# Reading a minibinder interface on a HipA N-terminal domain

A proline at the start of a short helix is the landmark of this site, with loops supplying much of the surrounding surface. It belongs to the target, a HipA N-terminal subdomain 1 domain-containing protein from Campylobacterota, and the sequence shown may be just one domain of it. All structures and binding effects described here are computed predictions, and none has been measured.

Target sequence: MQRAKVFRNSIFTGLLTKLDENSYSFVYNKEYLSKDNSKAISLTFPLQEEEFTSKNLFPFFYNLLAEGKLKDIQCKELRIDKNDDFSRLLLTTKENTIGSITIEKDEI

Starting minibinder, 87 residues: MRKKVLKILEEYLEEGKKIQRKYNNLGEKTVEEARRLAREFDKLNEKYERRIKGLGLSEEEEWNYALYVDKVGQGAAIVQQFIEQNQ

Predicted starting complex, target first:
């Protein structure tokens, strides 16, 4: 089981969890939901208390990953399996470069 | 995935890219111009939600629709970030 903290504009929004190879969840932090001006991290993750579940890495997070030659370079430099999308997410999105989203490993 | 659905998703993405190019091609960006383009993204999203709603998407098609929504959303997020930083 691996877990990540998801930030928007450096504000903690929620937890992304990979439970196993076929089970993912995202849940918004309750304090984030309670703020009047909080915004959903995407149209596919409307603000709600209920967790989101998926058999695959959610499209939103999948879209944050590099593709093509940049993917190959990152995987070689970071020594990660090209097929391990969750580990790539944790290692390549620690700093916000586009879209205000950053992701940190949550040590369990 | 049905070719009809893929064609609609590709049209959606291309329309989103046109809005992003409008944003990128602004000389000096202002909050007013950025808000206008953010509304264009909203209208685009509403248009394609209506077109997709009637098609009875499979699980695969739903996953792909979400993928395209989030691709277009990356462009919209850049515009929204500018608004938030300069309001």
């Amino acid at each position: 089981m691996q877990r990540a903290k998801v930030f928007r504009n450096s504000i903690f929004t929620g937890l992304l969890t990979k439970l196993d190879e076929n089970s993912y969840s995202f849940v918004y932090n309750k304090e984030y939901l309670s703020k009047d001006n909080s915004k959903a991290i995407s149209l596919t993750f409307p603000l709600q208390e209920e967790e989101f579940t998926s058999k695959n890495l959610f499209p939103f997070f999948y879209n944050l990953l590099a593709e093509g030659k940049l993917k190959d370079i990152q995987c070689k430099e970071l020594r990660i399996d090209k097929n391990d999308d969750f580990s790539r997410l944790l290692l390549t999105t620690k700093e916000n470069t586009i879209g205000s989203i950053t992701i940190e490993k949550d040590e369990i | 995935m049905r070719k009809k659905v893929l064609k609609i998703l590709e049209e959606y993405l291309e329309e989103g890219k046109k809005i992003q190019r409008k944003y990128n091609n602004l000389g000096e960006k202002t909050v007013e111009e950025a808000r206008r383009l953010a509304r264009e993204f909203d209208k685009l999203n509403e248009k394609y939600e209506r077109r997709i709603k009637g098609l009875g998407l499979s699980e695969e098609e739903e996953w792909n629709y979400a993928l395209y929504v989030d691709k277009v959303g990356q462009g919209a997020a850049i515009v929204q970030q500018f608004i938030e930083q300069n309001q």

The binder meets the target mainly through helix 3, where binder Trp63, Ala66 and Leu67 gather around that proline, target Pro59. Each candidate makes one mutation in the template, meaning the best design so far, and is compared with it.

## Around the target's short helix

Q: Is K71T predicted to enhance affinity, reduce it or leave it alone?

A: It is predicted to reduce affinity. Binder Lys71, on helix 3, only grazes target Asn63, whereas threonine forms a hydrogen bond with it. The contacts do not explain the loss, and the starting design remains the template.

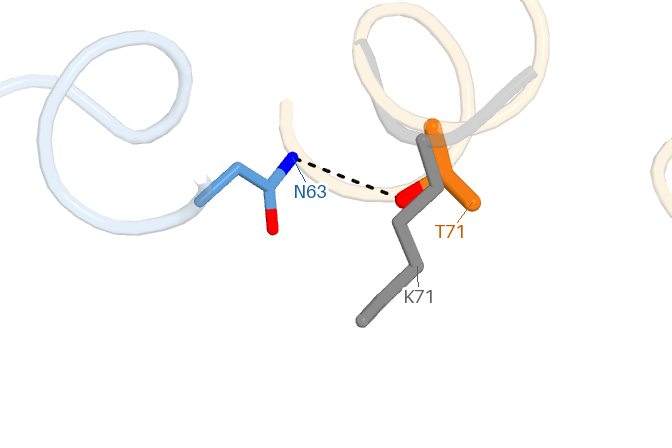
K71T beside target Asn63, with the old side chain in gray, the new one in orange and the target in blue. These views use one predicted model apiece and draw its polar contacts as dashes; the text counts only contacts that most of the models share.

Q: Would you expect L67V to destabilise the binder–target complex?

A: Yes, the complex is predicted to be less stable. Binder Leu67, on helix 3, rests against target Pro59 and Asn63, and its backbone hydrogen-bonds to Asn63. The valine candidate cannot be placed reliably. Its shorter, beta-branched side chain may reach less far and suit the helix less well. Leu67 stays.

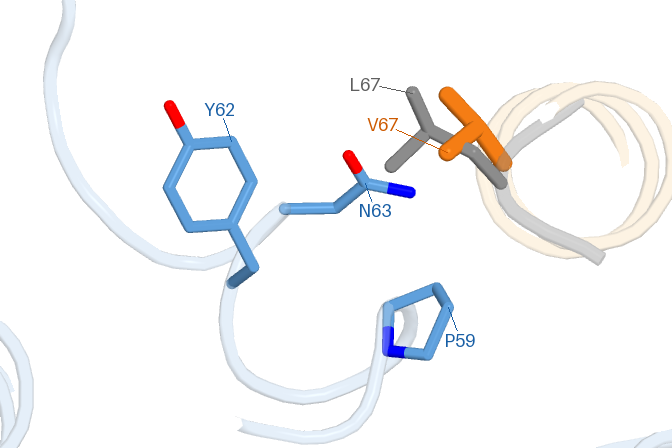
L67V with target Pro59, Tyr62 and Asn63.

Q: Could you say whether W63Y is a favourable change for binding the target?

A: Yes, it is predicted to be favourable. Binder Trp63, early in helix 3, lies against target Pro59 and Tyr62. Tyrosine keeps Pro59, trades Tyr62 for target Asn56 and hydrogen-bonds to the backbone of target Leu57. A ring tipped with a hydroxyl appears to suit this spot, even though binder Leu67 loses its packing against target Asn63. W63Y enters the template.

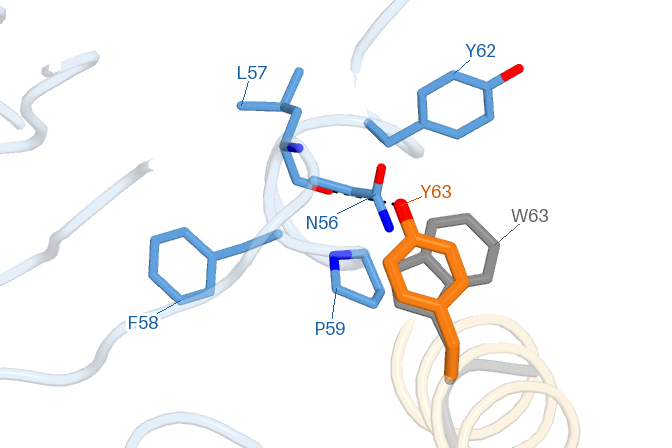
W63Y with target Asn56, Leu57, Phe58, Pro59 and Tyr62.

## Helix 2 and the polar contacts of helix 3

Q: In the computational model, does E33K tighten or loosen the complex?

A: Neither; the modelled complex is about as stable as before. Binder position 33, on helix 2, makes no lasting target contact as glutamate or as lysine, which probably explains why reversing its charge matters so little. The template keeps Glu33.

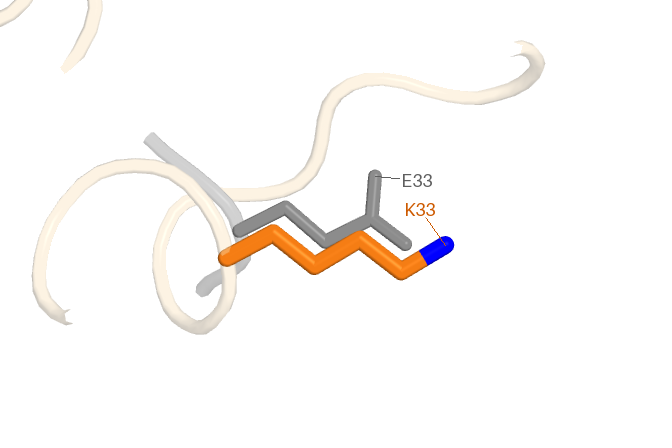
E33K, with no target residue near enough to be drawn.

Q: How would you categorise D70V: affinity-enhancing, affinity-reducing or affinity-neutral?

A: Strongly affinity-reducing, by prediction. Binder Asp70, midway along helix 3, hydrogen-bonds to target Ser42, Thr44 and the backbone of Phe60, while nestling against Thr44 and Phe60. A valine side chain can make none of those bonds, a likely reason why no dependable binding arrangement emerges. Asp70 stays.

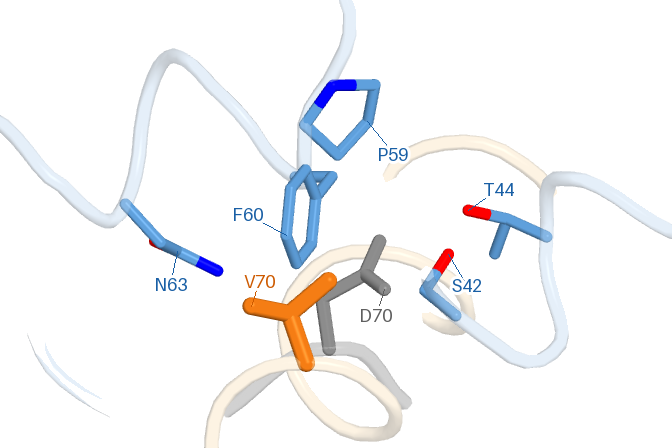
D70V with target Ser42, Thr44, Pro59, Phe60 and Asn63.

Q: Would you expect E84L to destabilise the complex?

A: Yes, the predicted destabilisation is large. Binder Glu84, near the end of helix 3, forms a salt bridge with target Arg8, hydrogen-bonds to Asn9 and lies against Lys39. Leucine offers this polar patch neither charge nor hydrogen bonding, which may be why the candidate's position on the target becomes uncertain. Glu84 is retained.

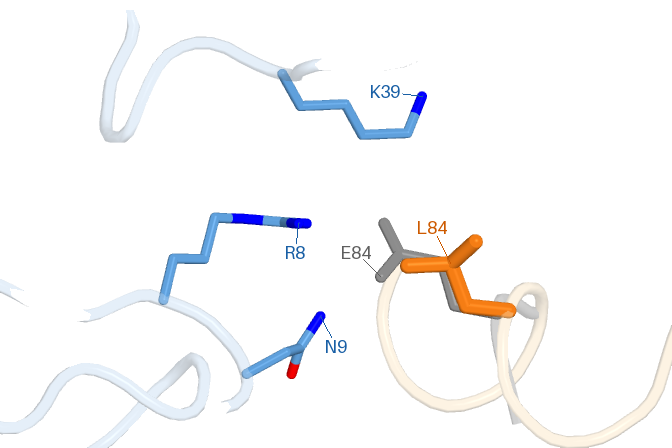
E84L laid onto the earlier design's pose, with target Arg8, Asn9 and Lys39.

## The target loop at Leu43 and Thr44

Q: Is V69L a favourable change for binding?

A: No, it is predicted to be unfavourable. Binder Val69, on helix 3, fits against target Leu43 and Thr44. Leucine is larger yet only brushes them, and binder Asn45 loses its own contact with Leu43. The site seems sensitive to shape as well as hydrophobicity, and the template keeps valine.

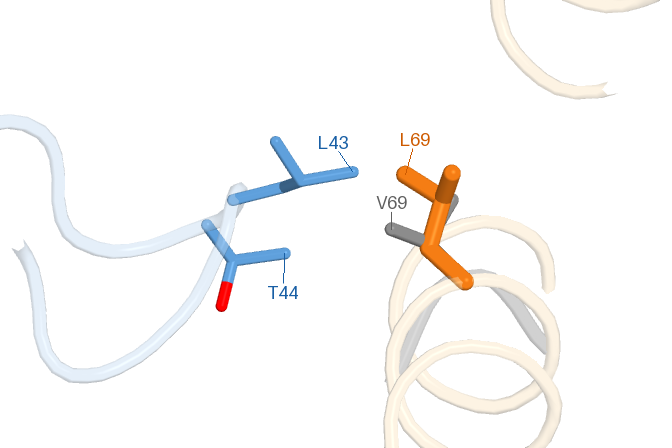
V69L with target Leu43 and Thr44.

Q: Does V69N tighten or loosen the modelled complex?

A: It loosens the modelled complex. Asparagine at binder position 69 does not maintain valine's contacts with target Leu43 and Thr44. Binder Asn45 also lets go of Leu43, and binder Asp70 loses its hydrogen bonds to target Ser42 and Thr44.

New contacts appear elsewhere: binder Leu67 meets target Tyr62, while binder Asp70 hydrogen-bonds to target Asn63 and binder Lys71 leans on it. This suggests a shift away from the loop when the nonpolar contact is removed. Val69 stays.

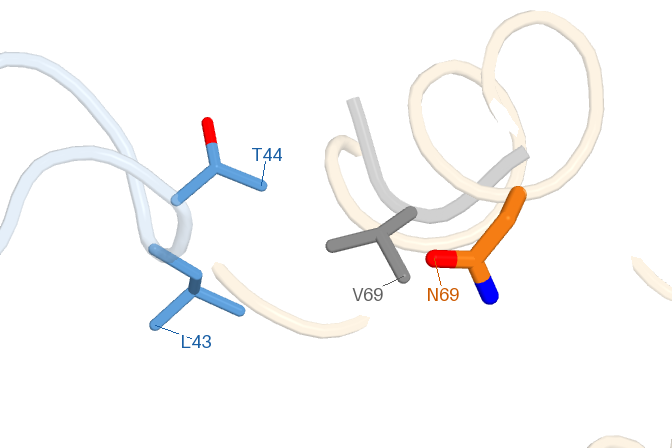
V69N with target Leu43 and Thr44.

Q: Is N45Y affinity-enhancing, affinity-reducing or affinity-neutral?

A: Affinity-enhancing, according to the prediction. Binder Asn45, on helix 2, touches target Leu43, and tyrosine keeps the same partner. A broad aromatic ring plausibly covers the nonpolar leucine better than a small amide does. N45Y joins W63Y in the template.

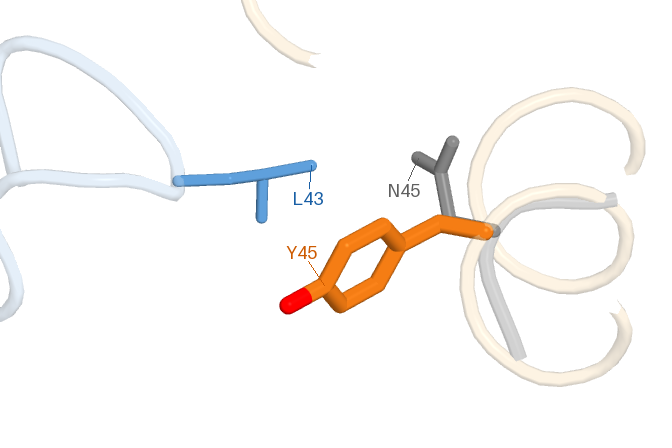
N45Y with target Leu43.

## Helix 3 and the loop leading into it

Q: Would you expect E84K to make the complex less stable?

A: Yes, the complex is predicted to be far less stable. Binder Glu84 pairs with target Arg8 and also contacts Asn9 and Lys39, but the lysine candidate has no trustworthy placement. Repulsion between positive charges may contribute, although the similar result with neutral leucine points to loss of the carboxylate as the shared cause. Glu84 stays.

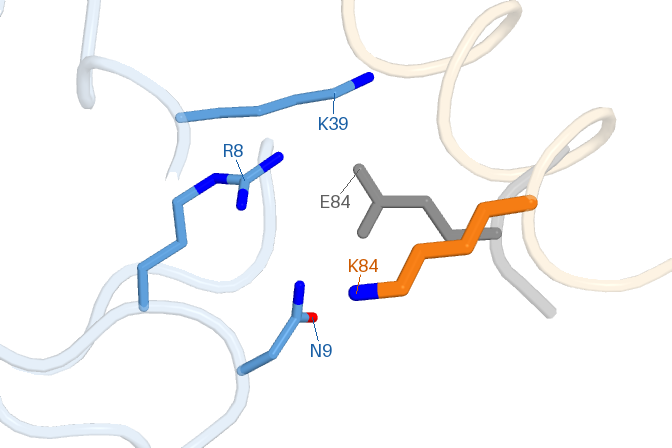
E84K with target Arg8, Asn9 and Lys39.

Q: Could you say whether G56L favours binding?

A: It is predicted to be roughly neutral, neither helpful nor harmful. Binder Gly56 sits in the loop before helix 3, and neither it nor leucine engages the target consistently. The added hydrophobic surface apparently finds no partner, and the mutation is not carried forward.

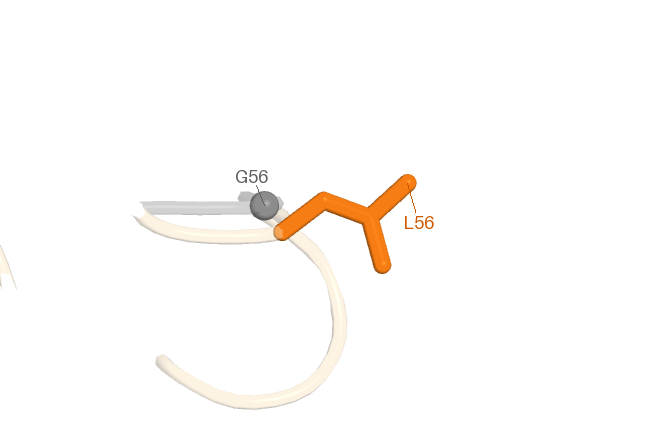
G56L, with no target residue close enough to appear.

Q: In the model, does L67Q tighten or loosen the complex?

A: It loosens the computed complex. In this template, binder Leu67 contacts target Pro59 and Tyr62, with a hydrogen bond from its backbone to target Asn63. Glutamine retains only Pro59. Taken with the valine result, this suggests that both leucine's reach and its nonpolar character matter. Leu67 is kept.

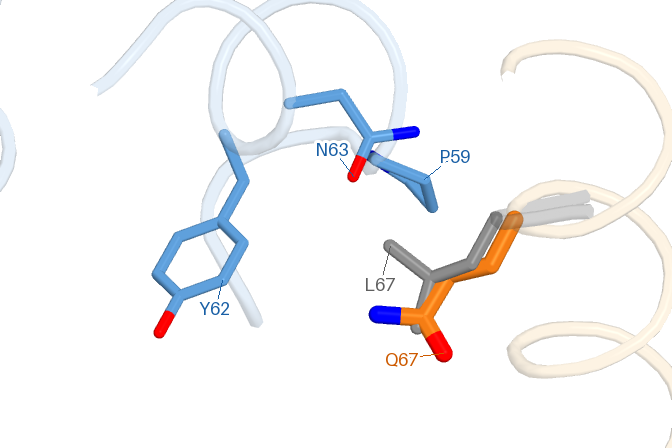
L67Q with target Pro59, Tyr62 and Asn63.

Q: How would you categorise the effect of D70I on affinity?

A: It greatly reduces predicted affinity. Binder Asp70 links target Ser42 and Thr44 to the Phe60 backbone through hydrogen bonds, and with isoleucine no convincing bound structure is found. As with valine, hydrocarbon bulk appears unable to replace that polar network. The template is unchanged.

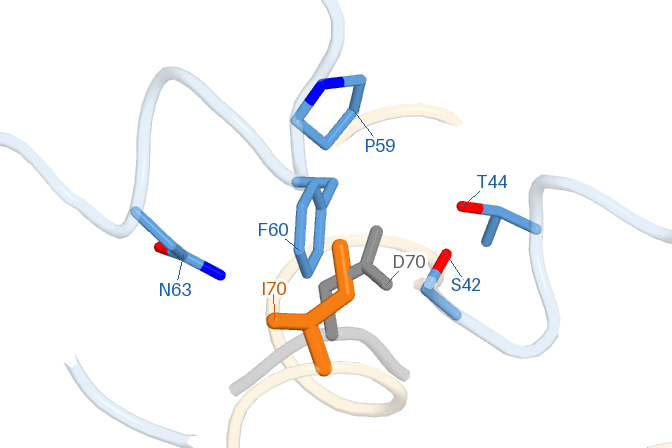
D70I with target Ser42, Thr44, Pro59, Phe60 and Asn63.

## Toward the two ends of helix 3

Q: Would you expect Y63R to destabilise the complex?

A: Yes, a large loss of stability is predicted. Binder Tyr63 lies against target Asn56 and Pro59 and bonds to the Leu57 backbone, whereas the arginine candidate's contacts cannot be assigned with confidence. Arginine can donate hydrogen bonds, but its flexible, charged side chain is probably a poor substitute for a ring against proline. Tyr63 stays.

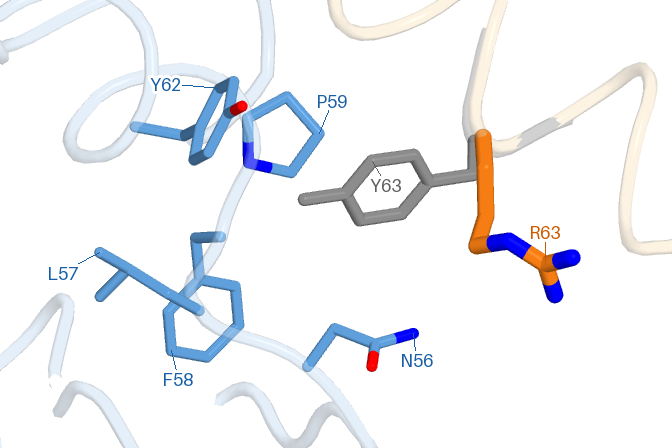
Y63R laid onto the earlier design's pose, with target Asn56, Leu57, Phe58, Pro59 and Tyr62.

Q: Is Q81A a favourable change for binding the target?

A: No, the prediction is unfavourable. Binder Gln81, late in helix 3, makes only glancing contact with target Asn9 and Ser100, and alanine holds on to neither. Even a light touch from a long polar side chain may be useful here. Gln81 is retained.

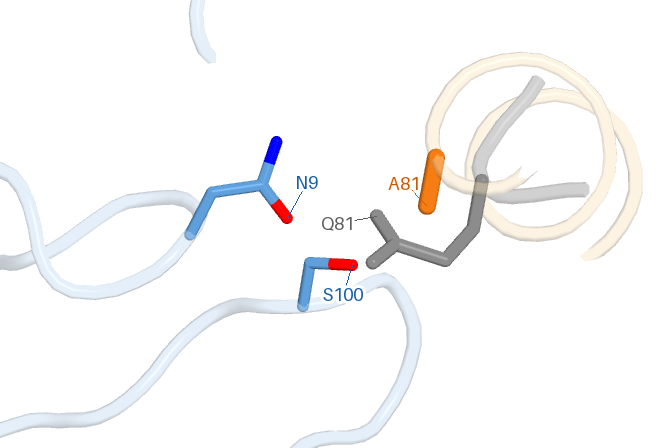
Q81A with target Asn9 and Ser100.

Q: Does Y63L tighten or loosen the modelled complex?

A: It loosens the modelled complex greatly. Leucine replaces the ring and hydroxyl with which binder Tyr63 engages target Asn56, Pro59 and the Leu57 backbone, and the binder's placement becomes unreliable. Hydrophobicity alone seems insufficient, and tyrosine remains in the template.

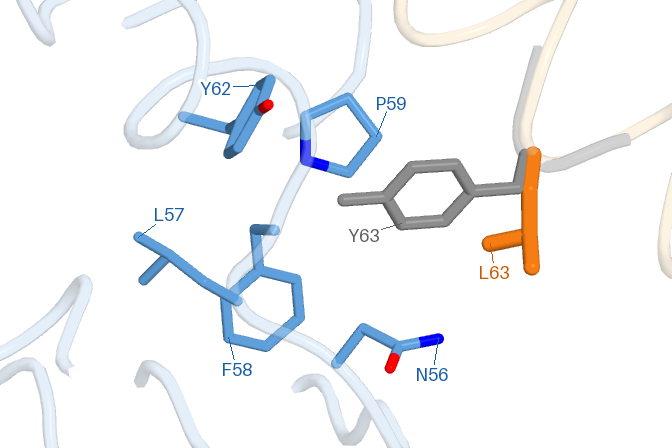
Y63L laid onto the earlier design's pose, with target Asn56, Leu57, Phe58, Pro59 and Tyr62.

Q: Would you class Y63F as affinity-enhancing, affinity-reducing or affinity-neutral?

A: It is predicted to be strongly affinity-reducing. Phenylalanine at binder position 63 preserves the packing against target Asn56 and Pro59 but loses the hydrogen bond to the Leu57 backbone. Because only the hydroxyl is removed, this is the clearest sign that the bond underlies much of tyrosine's advantage. Tyr63 stays.

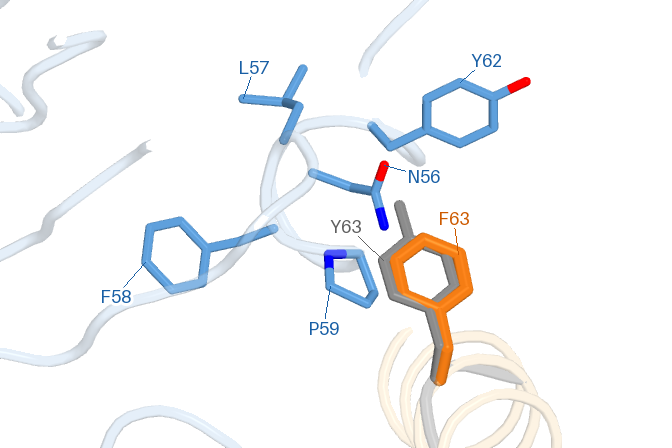
Y63F with target Asn56, Leu57, Phe58, Pro59 and Tyr62.

## From target Leu43 across to Pro59

Q: Would you expect Y45K to destabilise the binder–target complex?

A: Yes, the computed complex is much less stable. Binder Tyr45 rests on target Leu43, while lysine finds no lasting partner. Binder Val69 also loses Leu43, and binder Asp70 loses its hydrogen bond to target Ser42 and its packing against Thr44. The ring may therefore help keep neighbouring residues seated on this loop. Tyr45 is kept.

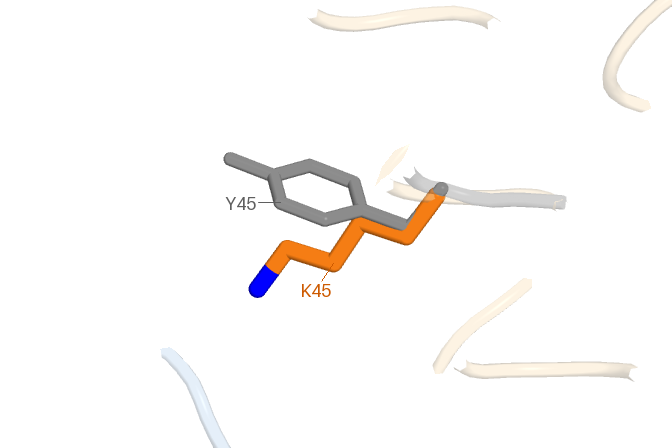
Y45K with the old binder laid onto the new pose and no target residue close enough to be drawn.

Q: Could you say whether A66K is a favourable change for binding?

A: Yes, it is predicted to be favourable. Binder Ala66, on helix 3, touches only target Pro59, whereas lysine reaches both Pro59 and Thr44. Lys66 shows no salt bridge, so the benefit plausibly comes from the long hydrocarbon part of its side chain spanning the two residues. A66K enters the template.

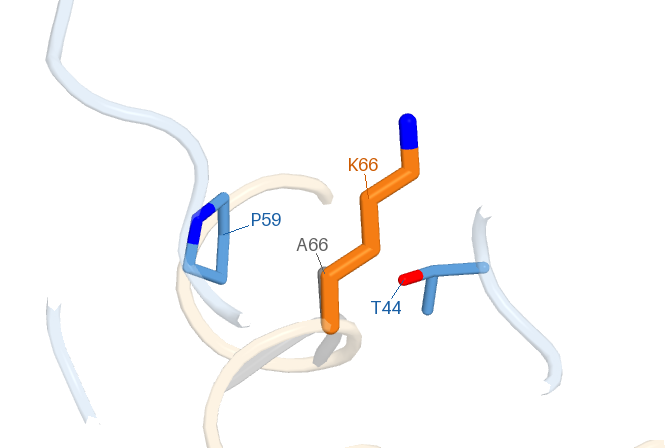
A66K with target Thr44 and Pro59.

## The whole interface

The best design carries N45Y, W63Y and A66K. It is predicted to bind far better than the starting design, and its interface is modelled with confidence.

Final sequence: MRKKVLKILEEYLEEGKKIQRKYNNLGEKTVEEARRLAREFDKLYEKYERRIKGLGLSEEEEYNYKLYVDKVGQGAAIVQQFIEQNQ

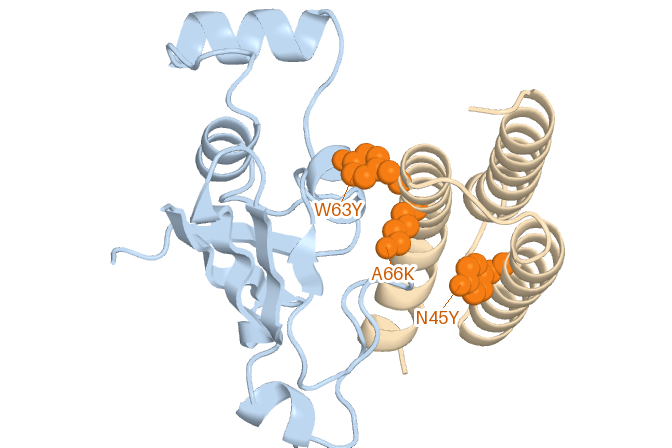
The final complex, with the target in pale blue, the binder in pale orange and the side chains that differ from the start as orange spheres.

The predictions favour a binder that presents two acidic anchors on helix 3. Binder Asp70 hydrogen-bonds to target Ser42, Thr44 and the Phe60 backbone, and binder Glu84 meets target Arg8, Asn9 and Lys39. Around target Pro59, they favour tyrosine at binder position 63, with both ring and hydroxyl, a long side chain such as lysine at 66, and leucine at 67. Target Leu43 is best served, among the residues tried, by an aromatic tyrosine at binder position 45 and a compact valine at 69.

Glutamine is preferred to alanine at binder position 81, where it hydrogen-bonds to target Ser100 in the final model. That model also pairs binder Glu59 with target Lys55, bonds binder Gln74 to the backbone of target Asn63, and sets binder Gln74 and Ile78 against target Ile98, though no candidate tests those binder positions.

The mutations at binder positions 33 and 56, which lack target contacts, make little predicted difference. The predictions argue against valine or glutamine at 67, leucine or asparagine at 69, and threonine at 71. They argue most strongly against replacing either acidic anchor with a hydrophobic residue, putting lysine at 45 or 84, and exchanging Tyr63 for arginine, leucine or even phenylalanine.